User: A proline sits within a helix at the binding site on this bacterial DNA-binding regulator of the MarR family. I have a 78-residue minibinder for it.

Target: MKTEDMLIGALLRVPAQAIQRRLIKGLNAAGFDELRLPHMAVLQFPGPDGARPGTIAERAGMSKQAINQLLRSLEGFGYIVRSDVPDEGRARIVRFTERGHAAFGKMVDLLRDIEDEWRAELGSERFAQLKELLFAVWDSPLVR

Starting binder: MSELVRKYIEAQGDDLIEVLGAYIEFYEEEGPQNADIVAELKELKRQAEEALAEGLRTGDPTKLFAVDDAFRRALLRH

This is the structural model for those sequences.
Amino acid sequence: MKTEDMLIGALLRVPAQAIQRRLIKGLNAAGFDELRLPHMAVLQFPGPDGARPGTIAERAGMSKQAINQLLRSLEGFGYIVRSDVPDEGRARIVRFTERGHAAFGKMVDLLRDIEDEWRAELGSERFAQLKELLFAVWDSPLVR
Amino acid sequence: MSELVRKYIEAQGDDLIEVLGAYIEFYEEEGPQNADIVAELKELKRQAEEALAEGLRTGDPTKLFAVDDAFRRALLRH
């Protein structure tokens, strides 16, 4: 059968867009109604040990100035704090608050719900194959 | 132009325009110090709207890709 006219970029972008829209809507509906699309660019990055703003900027593909504005906004809404490192005059570590952890946990739950729906629609075996192929690309020089 | 090419161009354009709008609103709410990036993003949003219309007319999404690249570079510069 001839391959579809749709190129791989569209095949990836359209589902990714749908996921992002559902995440922000689900987070807002769950009581995290301050969160907007730009905040999603940084929401996953603090991790269990926190992260420096410069590391977050690099991972997000944004300037340090742009990241600091997003972090200030998230701090103002109570999702993150900056941990003081008393012996350094450098930028402090960004960590989730309890509210930040709750928002991140809800995001993970929404992602799991989305995967369940895709698994039901595509079938478990085909969905697992899709994830394996995507991971092979993700964990490869192809994305560098 | 095939229906699949049209869907591709619409999805690209609609997403880019929506994301640009969200960043414009965010930077405006953060304060007037963001005037330069707000102006740049507004121009990029106008260009994305034009690129979408052209892509739908011609079947060629190249200008949409160019606007997307410019958007990402703006986030790195500002």

What happens on changing the binder's tyrosine 23 to leucine?

Reply: Computed binding goes down sharply. All structures and outcomes here are predictions, not assay measurements. Tyr23, in the first helix, rests against that proline, the target's Pro38. The mutant has no reliable placement, perhaps because leucine lacks a flat ring to cover the proline.

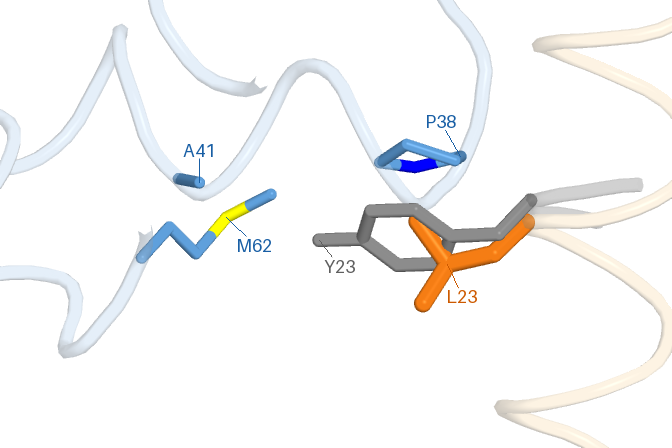
Tyrosine 23 (gray) to leucine (orange), with target Pro38, Ala41 and Met62 (blue). Dashes in these pictures mark polar contacts in a single prediction; the text counts only contacts that most of the models share.

User: And tyrosine 23 to tryptophan?

Reply: This is predicted to destabilize the complex. Tryptophan keeps target Pro38 and adds Met62 and Leu70, but the binder's Leu75 loses its hold on target Met62 and Ser63, and its Leu76 leaves Gly61. The larger ring may crowd out the third helix.

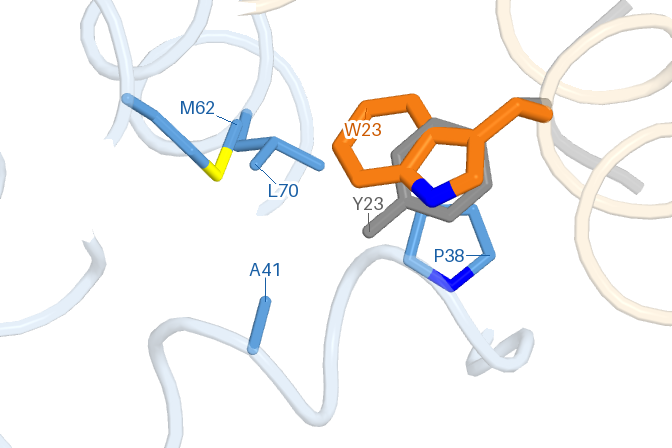
Tyrosine 23 to tryptophan, with target Pro38, Met62 and Leu70.

User: What about histidine 78 to glutamine?

Reply: Computed binding goes down. The binder's terminal residue keeps its backbone hydrogen bond to target Ser63 and now also touches Ala66, so the contacts don't explain the drop.

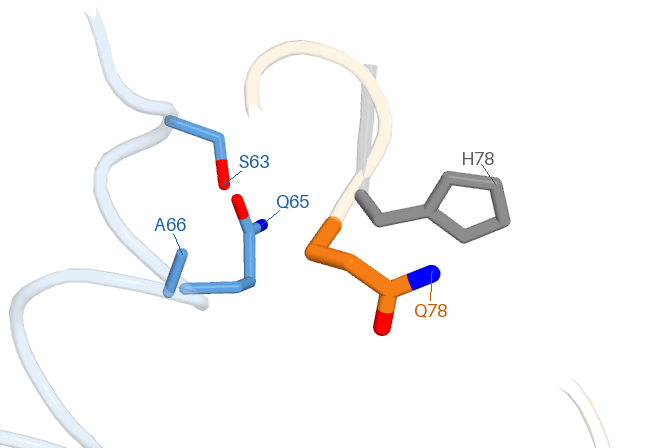
Histidine 78 to glutamine, with target Ser63 and Ala66.

User: Suppose that change comes with leucine 4 to lysine, alanine 22 to methionine and phenylalanine 26 to threonine?

Reply: The mutant is predicted to destabilize the complex greatly, leaving no dependable arrangement. Originally, Leu4 meets target Met6, Ala22 meets Leu37 and Pro38, and Phe26 spans Pro38, Gln69, Leu70 and Ser73. Losing that broad ring is a plausible cause, though not an isolated one.

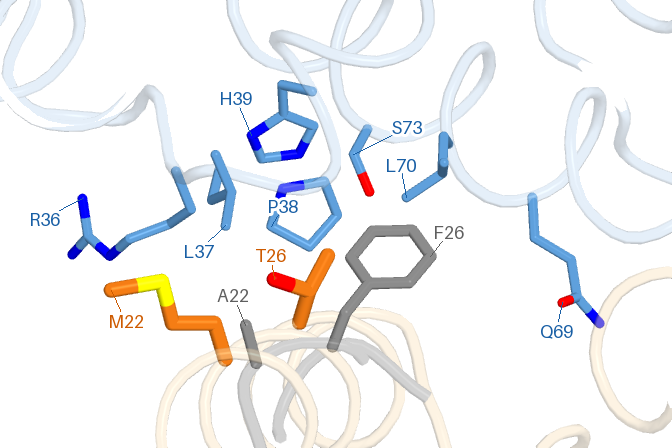
Phenylalanine 26 to threonine and alanine 22 to methionine, with target Leu37, Pro38 and Leu70.

User: Tyrosine 27 to phenylalanine?

Reply: Computed binding goes up, making this the best design so far. The first-helix ring stays against target Gln69 and also reaches Ala66. Shedding the hydroxyl probably suits alanine's nonpolar methyl group.

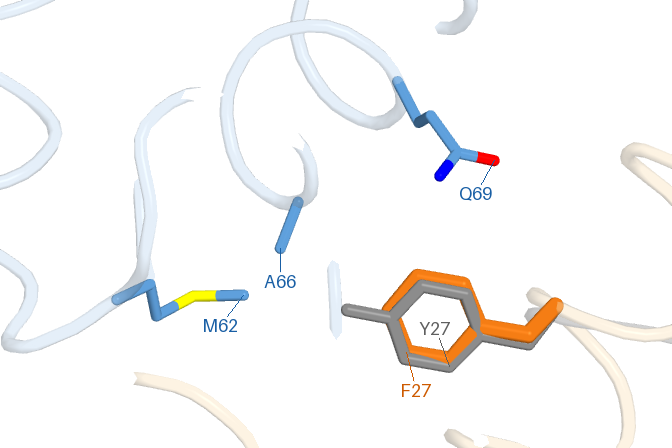
Tyrosine 27 to phenylalanine, with target Ala66 and Gln69.

User: On that design, what about valine 5 to alanine, tyrosine 8 to asparagine, glutamate 25 to phenylalanine and arginine 72 to lysine?

Reply: Together they send computed binding far down. Ala5 loses target Met1, Asn8 keeps Met6 but loses Ala10 and Val14, and Phe25 gives up a faint contact with Arg36. The binder's Lys72 lies near the target's similarly positive Arg13. Lost nonpolar coverage and repulsion may both contribute.

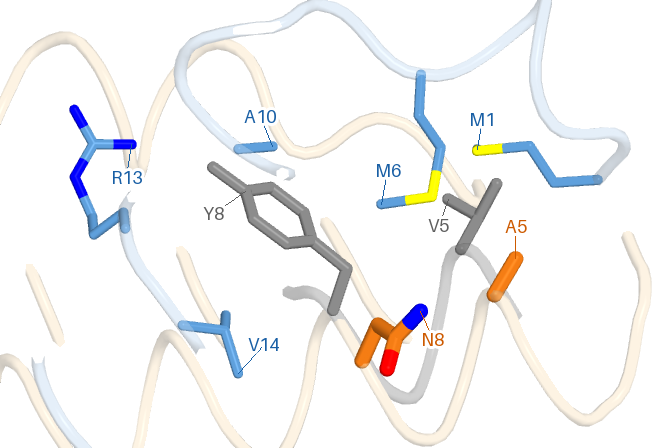
Tyrosine 8 to asparagine and valine 5 to alanine, with target Met1, Met6, Ala10 and Val14.

User: How does alanine 22 to glutamate fare?

Reply: Computed binding is about level, so alanine stays. Glutamate keeps target Leu37 and Pro38 and forms a salt bridge with Arg36, while the binder's Glu18 loses Leu37. The cost of taking a charge out of water may offset the bridge.

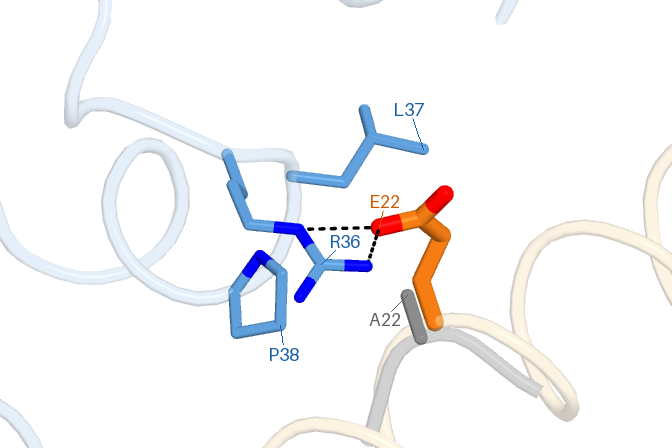
Alanine 22 to glutamate, with target Arg36, Leu37 and Pro38.

User: Aspartate 15 to asparagine?

Reply: The change is predicted to stabilize the complex and joins the best design so far. This first-helix residue still touches target Gln17, but loses its hydrogen bond there and its salt bridge to Arg21. The binder's Gln12 now bonds to Gln17 instead, which may account for the gain.

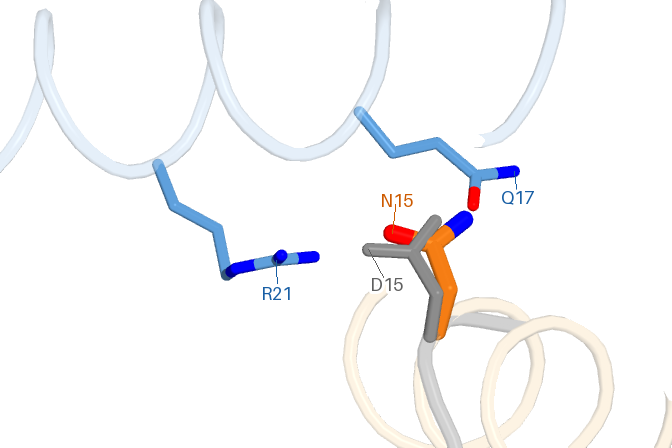
Aspartate 15 to asparagine, with target Gln17 and Arg21.

User: What about serine 2 to phenylalanine, tyrosine 8 to phenylalanine, valine 19 to isoleucine and leucine 75 to threonine?

Reply: Computed binding goes down for this mutant. Phe8 retains target Val14 but loses Met6, Ala10 and tyrosine's hydrogen bond to Arg13, while the binder's Leu4 leaves target Met1 and Met6. Position 2 stays unengaged, Ile19 meets target Gln17, and Thr75 preserves leucine's contacts. The binder's N-terminal end seems to loosen, though no single change can be blamed.

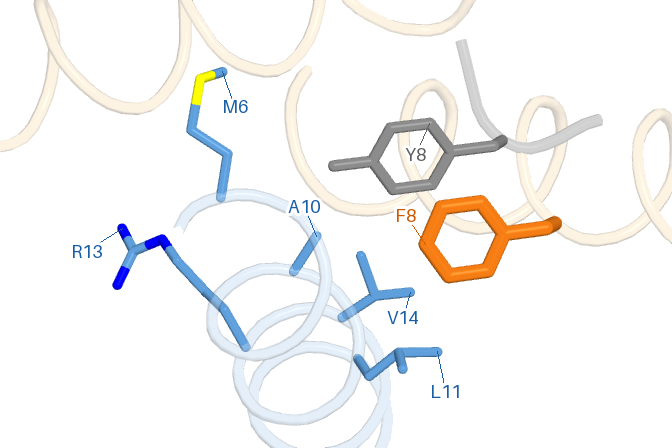
Tyrosine 8 to phenylalanine, with target Met6, Ala10, Arg13 and Val14.

User: Tyrosine 23 to glutamate?

Reply: A large destabilization is predicted, with no trustworthy position for the binder. A charged carboxylate is presumably a poor substitute for a ring against the target's nonpolar Pro38.

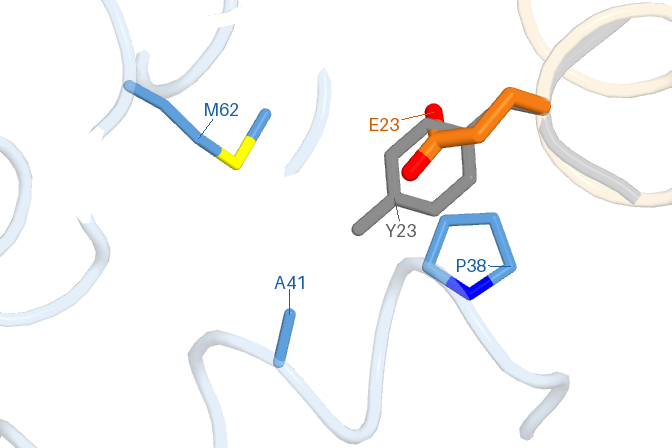
Tyrosine 23 to glutamate, laid onto the earlier design's pose, with target Pro38 and Met62.

User: And asparagine 15 to serine, phenylalanine 26 to glutamine, glutamate 30 to asparagine and asparagine 34 to glutamine?

Reply: Computed binding goes down steeply, and the placement becomes uncertain. Beforehand, Asn15 touches target Gln17, Phe26 and Glu30 touch Gln69, and the loop residue Asn34 hydrogen-bonds to Gln69. Removing Phe26's ring from target Pro38 and Leu70 is again a suspect.

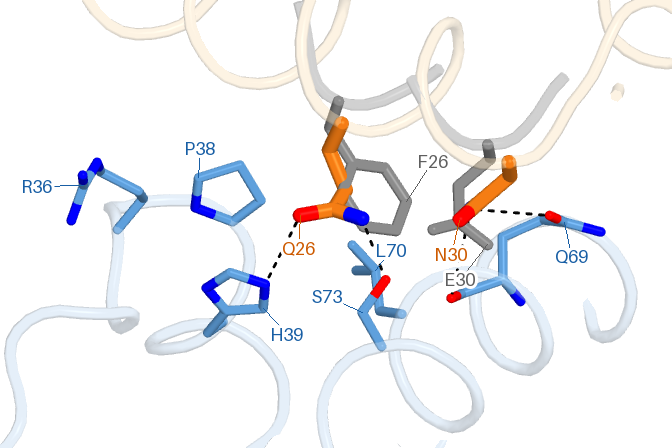
Phenylalanine 26 to glutamine and glutamate 30 to asparagine, with target Pro38, Gln69 and Leu70.

User: Asparagine 15 to serine alone?

Reply: It is predicted to destabilize the complex, though less than the combination. Serine gains a hydrogen bond to target Gln17 while the binder's Gln12 loses its own, apparently an unfavorable trade.

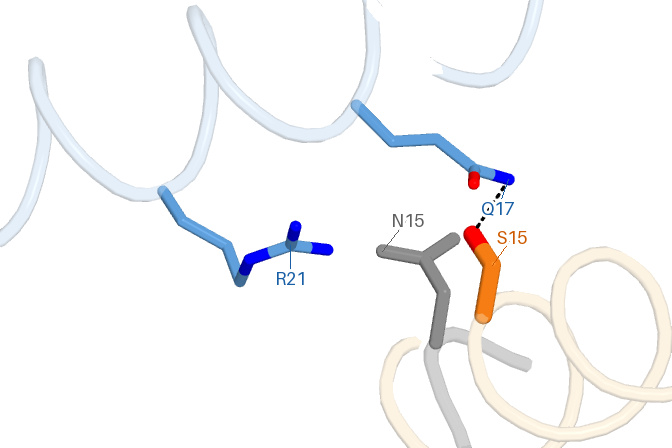
Asparagine 15 to serine, with target Gln17 and Arg21.

User: What does arginine 72 to leucine do?

Reply: Computed binding goes down. Either side chain, on the third helix, only grazes target Gly61. The binder's Gln12 loses its bond to target Gln17, so the effect may be indirect.

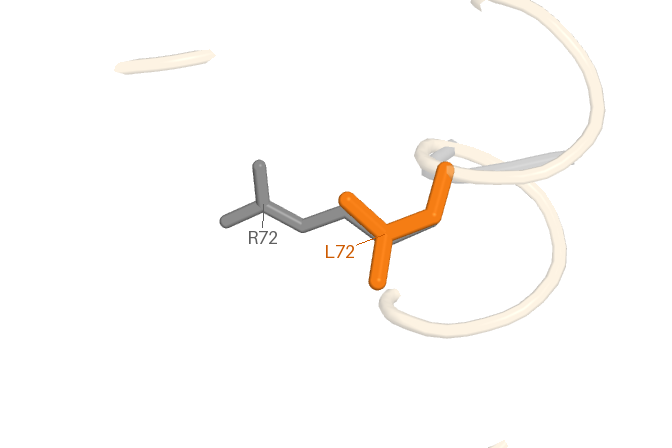
Arginine 72 to leucine, with no target residue close enough to draw.

User: How about valine 5 to glutamate, glutamine 12 to asparagine, valine 19 to isoleucine and aspartate 68 to asparagine?

Reply: This mutant is predicted to stabilize the complex and becomes the best design so far. Glu5 reaches target Met1, Asn12 trades the Gln17 bond for contact with Ala10, Ile19 sits more fully against Leu37, and Asn68 meets Arg13. The binder's Tyr8 leaves target Val14 but gains Met1 and a hydrogen bond to Leu7's backbone. The fit seems better overall, although the binder's Phe27 loses target Ala66, and the credit cannot be divided.

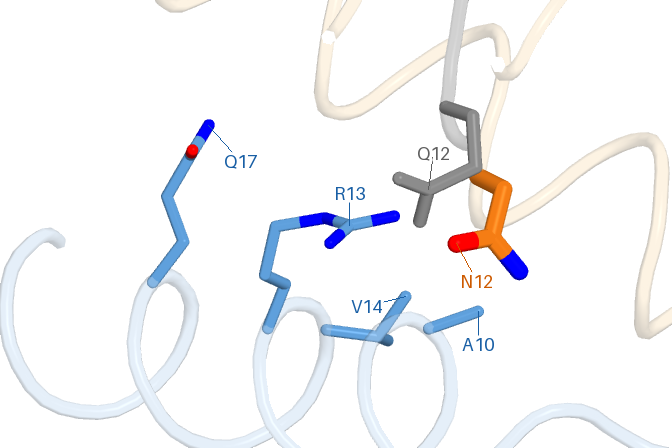
Glutamine 12 to asparagine, with target Ala10 and Gln17.

User: From there, asparagine 12 to phenylalanine?

Reply: Computed binding goes down. The ring contacts target Arg13 and Val14 rather than Ala10, and the binder's Tyr8 shifts to Val14, losing Met1 and the Leu7 bond. The added bulk probably displaces a useful neighbor.

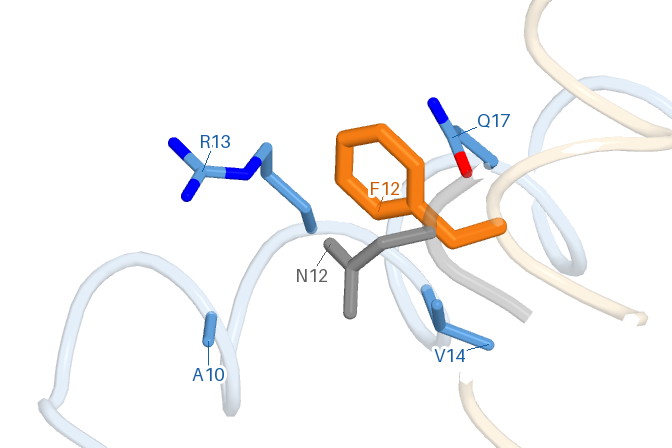
Asparagine 12 to phenylalanine, with target Ala10, Arg13 and Val14.

User: And asparagine 15 back to aspartate?

Reply: Computed binding is essentially unchanged, so asparagine stays. Aspartate regains the salt bridge to target Arg21 but loses Val14 and a hydrogen bond to Gln17, while the binder's Arg72 nears the target's positive Arg13. Asparagine's earlier advantage seems to depend on its neighbors.

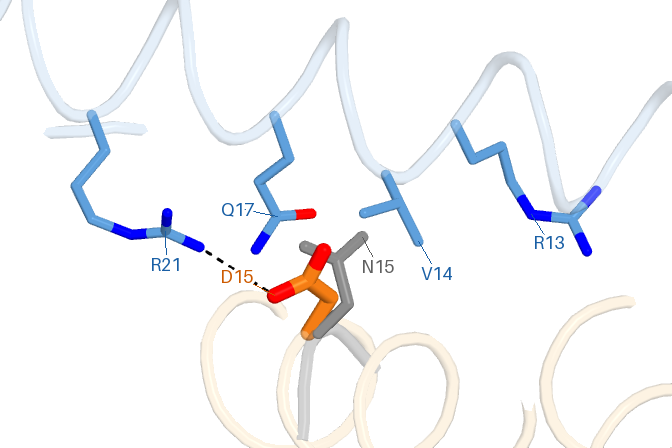
Asparagine 15 to aspartate, with target Val14, Gln17 and Arg21.

User: Leucine 76 to threonine?

Reply: Computed binding hardly moves, and leucine is kept. On the third helix, leucine leans on target Gly61 and Met62, whereas threonine merely brushes them and Ser63. Close packing here appears dispensable.

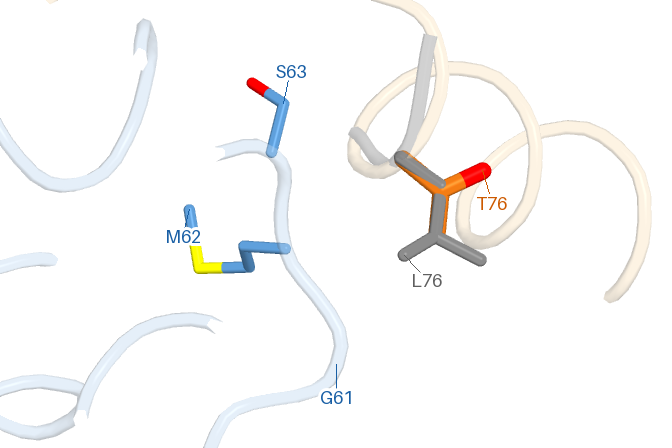
Leucine 76 to threonine, with target Gly61, Met62 and Ser63.

User: Which design is best overall, and what does this target want?

Reply: The best carries Glu5, Asn12, Asn15, Ile19, Phe27 and Asn68. Its interface is confidently modelled, with computed binding far above the start.

Final binder: MSELERKYIEANGDNLIEILGAYIEFFEEEGPQNADIVAELKELKRQAEEALAEGLRTGDPTKLFAVNDAFRRALLRH

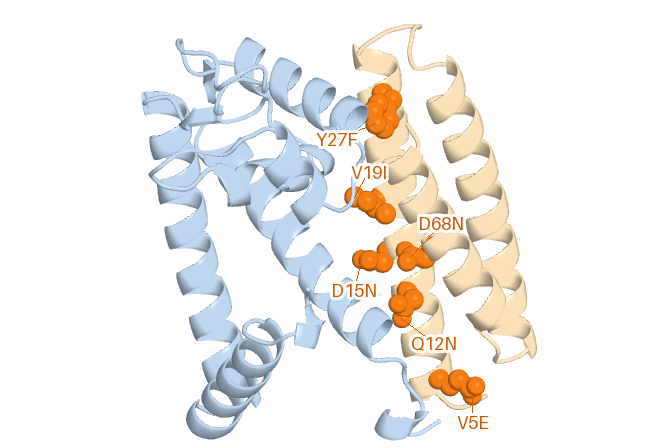
The final complex, with the target pale blue, the binder pale orange and changed side chains as orange spheres.

The predictions favor aromatic rings around the target's Pro38: tyrosine at binder position 23 and, on less direct evidence, phenylalanine at 26. Phenylalanine is preferred at 27, beside target Gln69. The binder's Tyr8 covers target Met1, Met6 and Ala10, though it is only changed in groups. Compact polar residues suit binder positions 12 and 15, near target Ala10 and Gln17. The binder's Leu75 and His78 hold target Ser63 through backbone hydrogen bonds, while positions 22 and 76 tolerate some variation.

The predictions disfavor leucine, glutamate or tryptophan at binder position 23, phenylalanine at 12, serine at 15, leucine at 72 and glutamine at 78. An added contact or salt bridge does not guarantee higher computed binding, especially when a neighbor loses its own.